A lone tryptophan stands out among the arginines of one long helix in the conjugal transfer protein TraD. That helix was the site for a 68-residue minibinder built from two helices. The structures and effects on binding described here were all predicted by computation, and none was measured.

Target sequence: MLRHLSATLAALQRNRAARNRRQAAQARNDMRAWQVERRKRTRHLIELGGLVVKAGIVELTKDDRATIYGALLWISAKLQSHEGERARRSWAAKGRQAFDVEQREEPTGRQLSRRRTPVDPRL

Starting binder: SEDEIFETVVKAFDEVQDGLAKEIFSELRATESEEEKEEIKEFFLSLIRKVEAEAIAVLVKLLMEARQ

Folding the sequences together gives this model.
């Protein structure tokens, strides 16, 4: 009788330990998934802030928050207007062109083996 | 270069958010009430938004300094 109780207790303790290990592993996986999503979001927001600087908005507005917010409200109103679809297409084309120019002025594929001379006349 | 500044800021704030994640998940594990868990999540989301705002501000500051 005492041996059966001891064996049962040992089995229960092993089962609890196994369950605790599984729960801990799941919690670590959940945290890692959350971290991945937060890193993607933060990188995306930083990229959007970089576009504001790249477009010259910070310099042109003298870094005035009210002026920048007001400009963004004008953009939002334009996108909501009857001209919004045309504006979206026009701005997307302009942005793609700007990205393409940037790509021609930087080393391709992060290569370390050669330098390229830009032929872009905008200099 | 501006690409180096961008990646430096991203890496620095990735580390901040990794540490915050450890705190959030530790608090959630210590809490049994589902209602209290939602309050904890909302509090930490407000902190995350402040961290995101700081990351953007740091990027802008460093880019402006590099252009001077």
């Amino acid at each position: 009788m005492l041996r059966h109780l001891s064996a049962t207790l040992a089995a229960l303790q092993r089962n609890r330990a196994a369950r605790n290990r599984r729960q801990a592993a799941q919690a670590r996986n959940d945290m890692r998934a959350w971290q991945v999503e937060r890193r993607k979001r933060t990188r995306h927001l930083i990229e959007l802030g970089g576009l504001v600087v790249k477009a010259g908005i910070v310099e042109l507005t003298k870094d005035d928050r009210a002026t920048i917010y007001g400009a963004l409200l004008w953009i939002s109103a334009k996108l909501q207007s009857h001209e919004g679809e045309r504006a979206r297409r026009s701005w997307a084309a302009k942005g793609r062109q700007a990205f393409d120019v940037e790509q021609r002025e930087e080393p391709t594929g992060r290569q370390l083996s050669r330098r390229r001379t830009p032929v872009d006349p905008r200099l | 270069s501006e690409d180096e500044i961008f990646e430096t800021v991203v890496k620095a704030f990735d580390e901040v958010q990794d540490g915050l994640a450890k705190e959030i998940f530790s608090e959630l594990r210590a809490t049994e009430s589902e209602e209290e868990k939602e309050e904890i999540k909302e509090f930490f989301l407000s902190l995350i938004r402040k961290v995101e705002a700081e990351a953007i501000a740091v990027l802008v500051k460093l880019l402006m300094e590099a252009r001077q």

Each step made one or more replacements in the running best, initially the starting binder, and was judged against it.

## Step 1: K22L, I48F, E52D

Together, K22L, I48F and E52D gave a far poorer predicted binder. The binder's Lys22 had rested on target Met31 and its Ile48 on Trp34, while its Glu52 formed salt bridges with target Arg38 and Arg41. The shorter aspartate may have fallen short of those arginines, but the variant could not be placed reliably, so the cause stayed open.

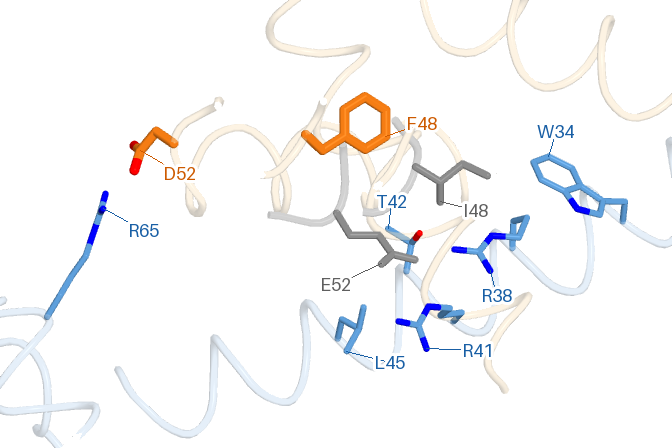
E52D and I48F overlaid on the earlier pose, with old side chains gray, new ones orange, and target residues, including Trp34, Arg38 and Arg41, blue. Here and below, any dashes link polar atoms that lie close in one sampled model; the text follows the consensus of the predictions, so the two can differ.

## Step 2: V60L

V60L alone made the design a much poorer predicted binder. Val60, on the binder's second helix, had packed against target Val53. Leucine is also hydrophobic but reaches farther and may have crowded this spot, although no dependable pose was available to show it.

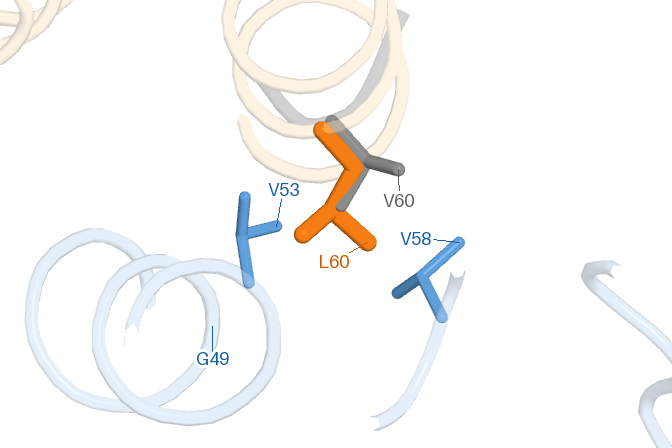
V60L beside target Gly49, Val53 and Val58.

## Step 3: F25V, E52R

The variant with F25V and E52R was a far poorer predicted binder. Binder Phe25 had covered target Asp30, Met31 and Trp34, a span that valine could hardly match. Arginine at binder position 52 put a positive charge where glutamate had paired with the target's arginines. Repulsion and lost packing were both plausible, and the new contacts were unresolved.

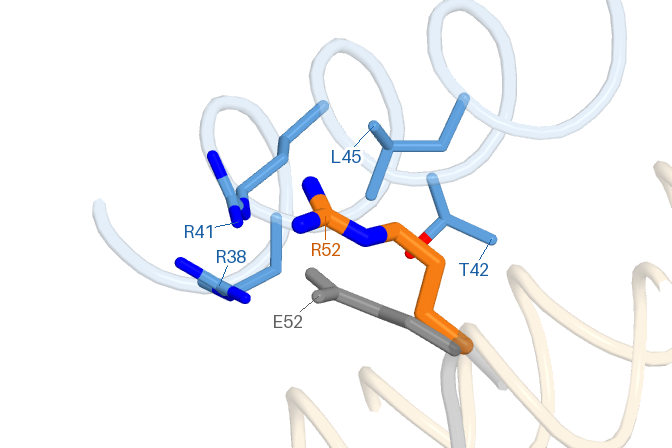
E52R laid onto the earlier pose near target Arg38, Arg41 and Leu45.

## Step 4: E7D, A21M, R67V

Combining E7D, A21M and R67V produced a much poorer predicted binder. In the running best, Glu7 paired with target Arg43, Ala21 sat against target Trp34 and Gln35, and Arg67 hydrogen-bonded to the backbone of target Val53. The replacements shortened the acid, enlarged the alanine and removed the hydrogen-bonding side chain. With the pose uncertain, none could be singled out.

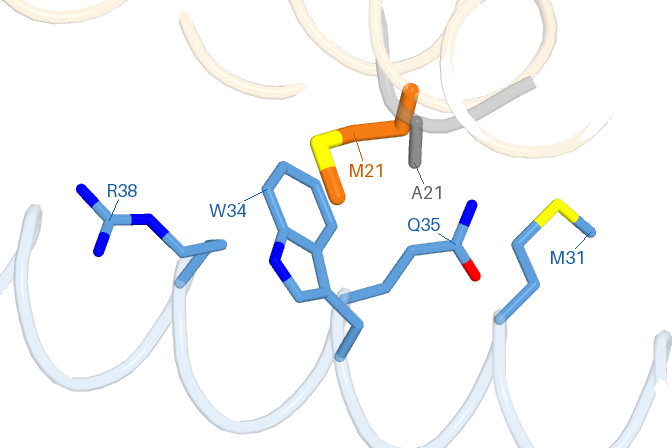
A21M superimposed on the earlier pose among target Met31, Trp34, Gln35 and Arg38.

## Step 5: V60A

With V60A, the design was a poorer predicted binder, though the drop was smaller than with leucine. Alanine probably gave up some of valine's packing on target Val53, but the complex was too uncertain to confirm this. In the starting design, valine appeared to fit better than either the smaller or the larger side chain.

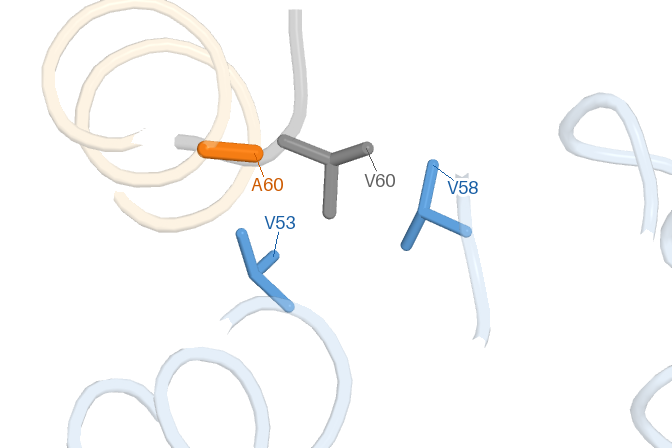
V60A next to target Val53 and Val58.

## Step 6: F6W, A21R, I48E

F6W, A21R and I48E yielded a far poorer predicted binder, with no settled placement. Binder Phe6 had lain across target Arg43, Ile46 and Glu47, where tryptophan would need more room. The binder's new Arg21 also brought positive charge toward a basic surface, and its Glu48 replaced a hydrophobic partner of target Trp34. Any of these could have contributed.

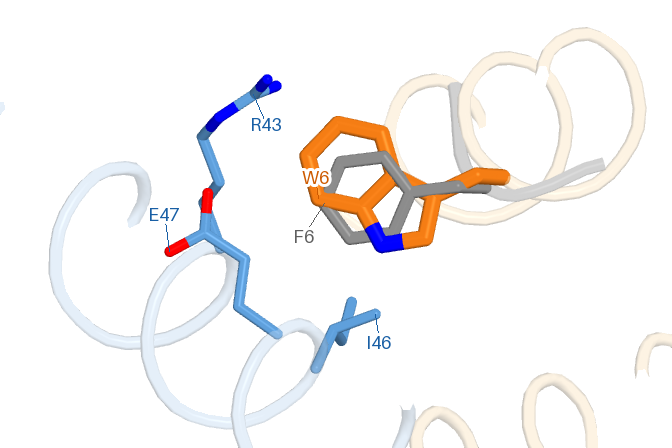
F6W set on the earlier pose against target Arg43, Ile46 and Glu47.

## Step 7: D14L, A21G, F25L

After D14L, A21G and F25L, the design was a much poorer predicted binder. It lost an acid that had lain against target Arg39 and the aromatic ring beside target Met31 and Trp34. Glycine may also have loosened the binder's first helix. These were inferences from the old contacts, since the new ones could not be established.

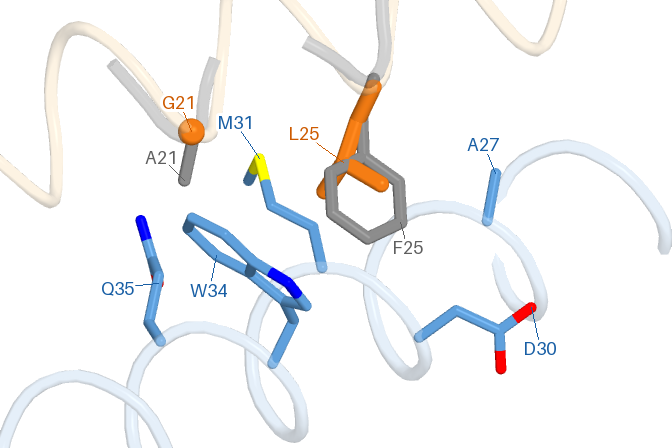
F25L and A21G overlaid on the earlier pose near target Asp30, Met31, Trp34 and Gln35.

## Step 8: F6W, I24T

Pairing F6W with I24T resulted in a far poorer predicted binder, whose position on the target was unclear. Threonine offered target Trp34 less hydrophobic surface than binder Ile24 had. Tryptophan at binder position 6 had now appeared in two unfavorable variants, which suggested an awkward fit near target Ile46 without isolating it.

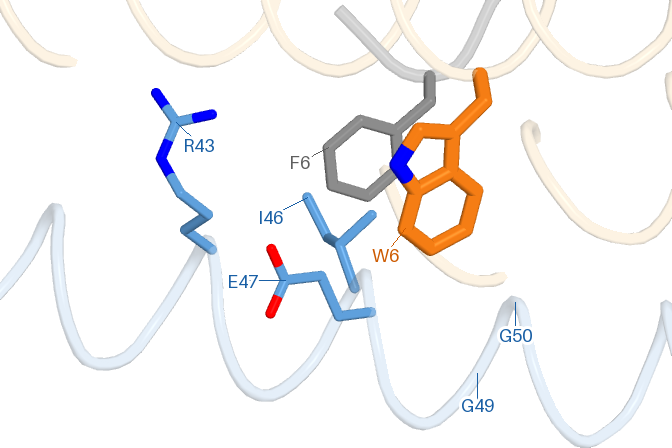
F6W beside target Arg43, Ile46, Glu47 and Gly50.

## Step 9: A21L, E52K, L59Y

The replacements A21L, E52K and L59Y made a much poorer predicted binder, and the starting design remained the running best. Lysine, like arginine earlier, reversed the charge facing target Arg38 and Arg41. The other replacements added bulk near target Trp34 and Ile46. Repulsion was a reasonable suspect, but there was no trustworthy pose to examine.

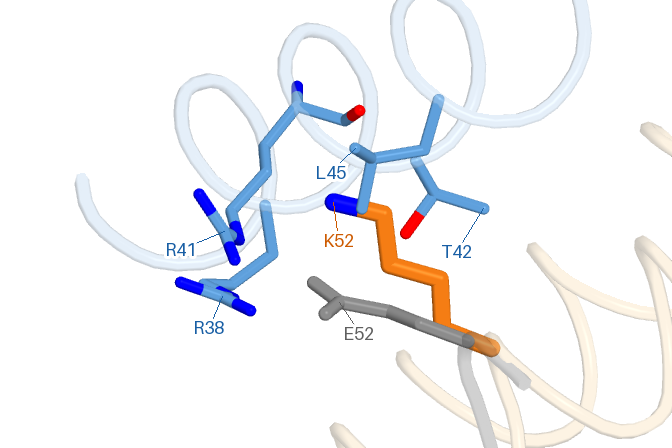
E52K laid onto the earlier pose near target Arg38, Arg41, Thr42 and Leu45.

## Step 10: F13A, A21D

F13A with A21D gave a far better predicted binder, which became the running best. Where alanine had simply packed on target Trp34 and Gln35, binder Asp21 hydrogen-bonded to Gln35 and formed salt bridges with target Arg38 and Arg39. An acid plausibly suited this basic patch. Binder Phe13 had made no steady target contact, and Ala13 only grazed target Thr42 and Ile46, but removing the ring may have let the helices settle differently, so the credit could not be divided.

Target Trp34 also changed partners, exchanging the binder's Phe25 and Ile48 for its Phe44 and Leu45.

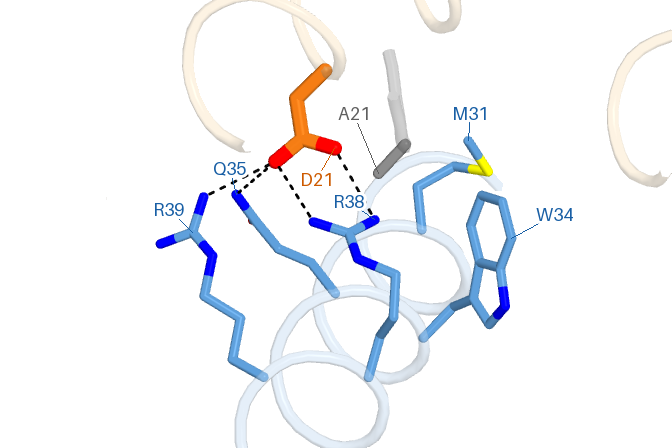
A21D among target Trp34, Gln35, Arg38 and Arg39.

## Step 11: L59Y

On its own, L59Y produced a better predicted binder and was carried forward. Binder Tyr59 kept leucine's contact with target Ile46 and extended onto Gly50. Glycine leaves a hollow on a helix surface, which the flat ring probably covered well. Elsewhere, binder Asp14 gained a salt bridge to target Arg38, while binder Asp21 lost its bridge to Arg39. The result made tyrosine a less likely cause of the loss in step 9, although the background differed.

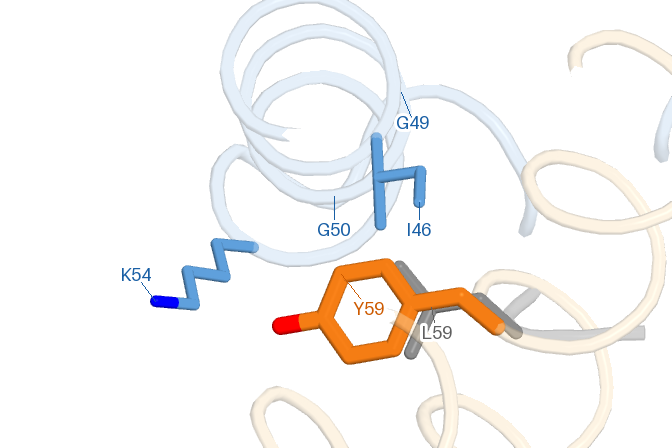
L59Y against target Ile46, Gly49, Gly50 and Lys54.

## Step 12: I48Q, I56F, V60K

With I48Q, I56F and V60K, the variant was about as good a predicted binder as the running best, and it was not kept. Binder Gln48 hydrogen-bonded to target Arg38, and binder Phe56 lay on target Ile46 and Gly49, where isoleucine had touched Leu45 and Ile46. Binder Lys60 still packed on target Val53 and added a salt bridge to target Asp63, so a longer side chain could be accommodated there in this setting. However, the pose shifted and the binder's Val9 and Val10 left target Ile46. Gains and losses may have cancelled.

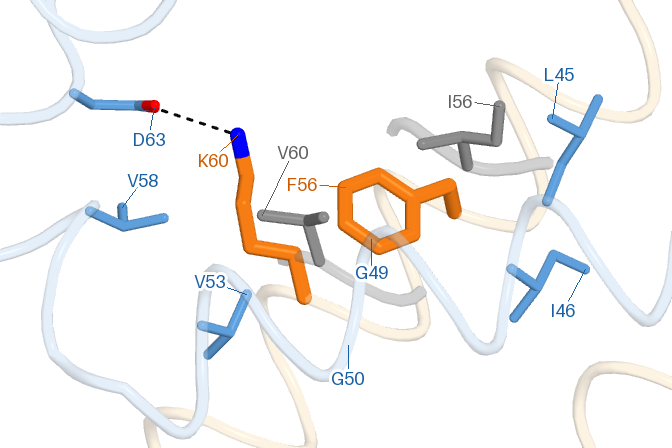
I56F and V60K near target Ile46, Gly49, Val53 and Asp63.

## Step 13: Q17D, E52Q, M64G

Q17D, E52Q and M64G led to a better predicted binder, and all three entered the running best. Binder Gln17 had hydrogen-bonded to target Arg38 and Thr42, whereas Asp17 formed a salt bridge with Arg38 and a hydrogen bond to target Gln35. The binder's Asp14 and Asp18 meanwhile lost their bridges to that arginine.

Binder Gln52 gave up glutamate's salt bridge with target Arg41 but kept the hydrogen bond to Thr42 and packed on target Leu45, so a negative charge seemed dispensable there. Binder Gly64 lost most of methionine's contact with target Val53 and Val58. These mixed exchanges did not reveal which replacement brought the gain.

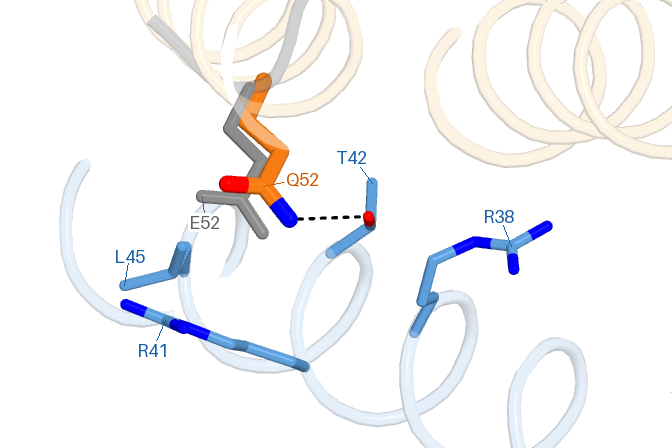
E52Q beside target Arg38, Arg41, Thr42 and Leu45.

## Step 14: E7Y, D17I, R67Q

Introducing E7Y, D17I and R67Q left a far poorer predicted binder. Each replacement removed a salt bridge, to target Arg43, Arg38 and Glu102 respectively. In the shifted pose, binder Tyr7 found no steady partner, Ile17 merely packed on target Arg38, and Gln67 brushed target Val53 and Lys54. Renewed packing of binder Phe25 on target Trp34 apparently could not make up for the lost charge pairing.

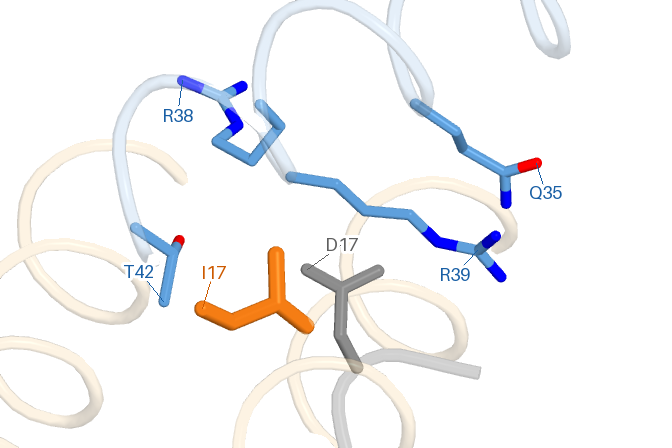
D17I among target Gln35, Arg38, Arg39 and Thr42.

## Step 15: S1T

S1T gave neither a clearly better nor a clearly poorer predicted binder, and serine was retained. At the binder's amino terminus, Ser1 had only skimmed target Glu106, and Thr1 made no lasting contact. An extra methyl group at the fringe of the interface probably had little to act on.

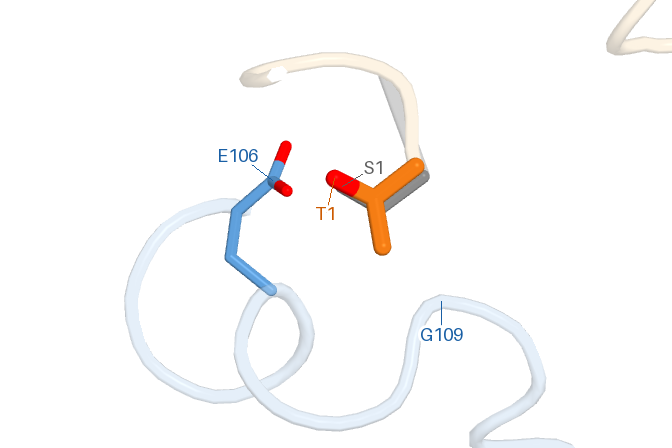
S1T near target Glu106 and Gly109.

## Step 16: F6I, K41A

The pair F6I and K41A made the design a much poorer predicted binder. Binder Ile6 still touched target Ile46 and Glu47 but no longer reached Arg43, and nearby binder Val9 lost its contact with Ile46. On the binder's second helix, Ala41 lacked lysine's packing against target Trp34. Both replacements reduced coverage, at separate parts of the site, and either may have been costly.

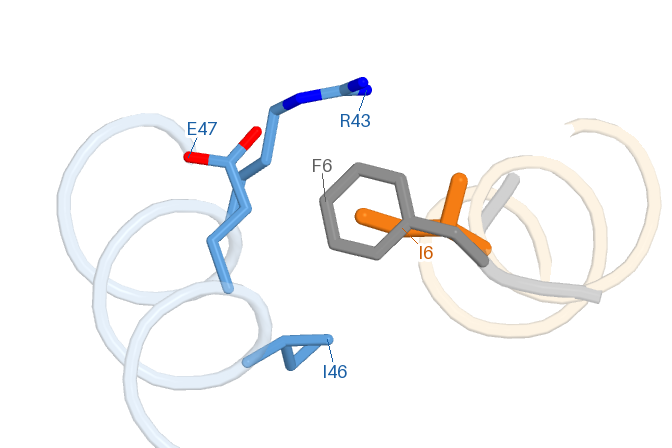
F6I against target Arg43, Ile46 and Glu47.

## Step 17: D21P, R67E

D21P and R67E together gave a far poorer predicted binder, with no credible pose. Proline removed the acid paired with target Arg38 and probably distorted the binder's first helix, since it cannot donate a backbone hydrogen bond. Glutamate at binder position 67 might have eased repulsion from target Lys54, but it could not keep arginine's salt bridge with target Glu102.

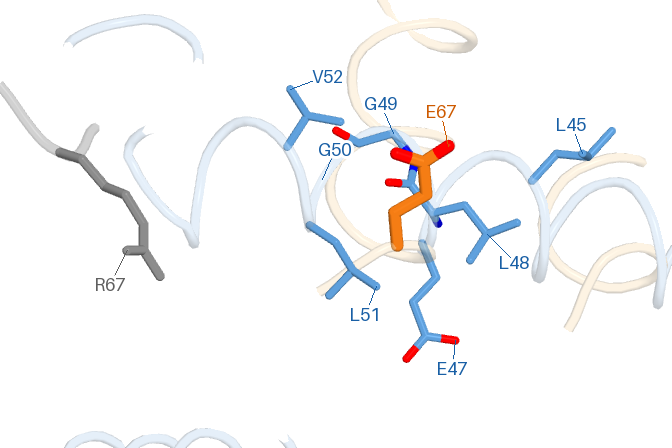
R67E overlaid on the earlier pose, with target residues including Leu45, Glu47, Gly49 and Gly50.

## The overall best design

The design from step 13 was the overall best and a far better predicted binder than the start. It carried F13A, Q17D, A21D, E52Q, L59Y and M64G.

Final binder: SEDEIFETVVKAADEVDDGLDKEIFSELRATESEEEKEEIKEFFLSLIRKVQAEAIAVYVKLLGEARQ

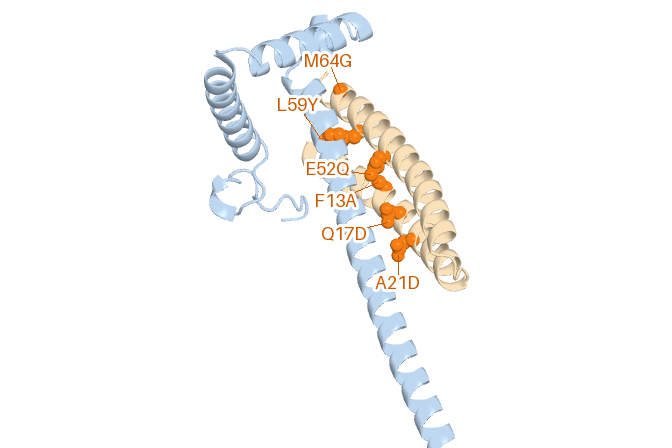
The whole final complex, with the target pale blue, the binder pale orange, and side chains that differ from the start as orange spheres.

## What the target wanted

The predictions favored an acidic face on the binder's first helix. Aspartates at positions 17, 18 and 21 met target Gln35, Arg38 and Arg39, and binder Glu7 paired with target Arg43. Alanine at binder position 13 accompanied the largest gain, though it was never tested alone.

Farther along the site, they favored hydrophobic cover for target Ile46, Gly49, Gly50 and Val53, supplied by the binder's Phe6, Ile56, Tyr59, Val60 and Leu63. Single replacements gave the clearest evidence, supporting tyrosine over leucine at 59 and, in the starting design, valine over leucine or alanine at 60. Neutral glutamine at binder position 52 served target Thr42, while the binder's Ile24, Lys41 and Leu45 packed around target Trp34.

The changes to avoid were less certain, because most came in combinations. The predictions went against variants with positive charge at binder positions 21 or 52, glycine, proline or a bulky hydrophobic residue at 21, tryptophan or isoleucine at 6, or uncharged replacements for the acids at 7 and 17. Overall, they favored intact helices that offered acids to the target's arginines and closely fitting side chains to its nonpolar stretch.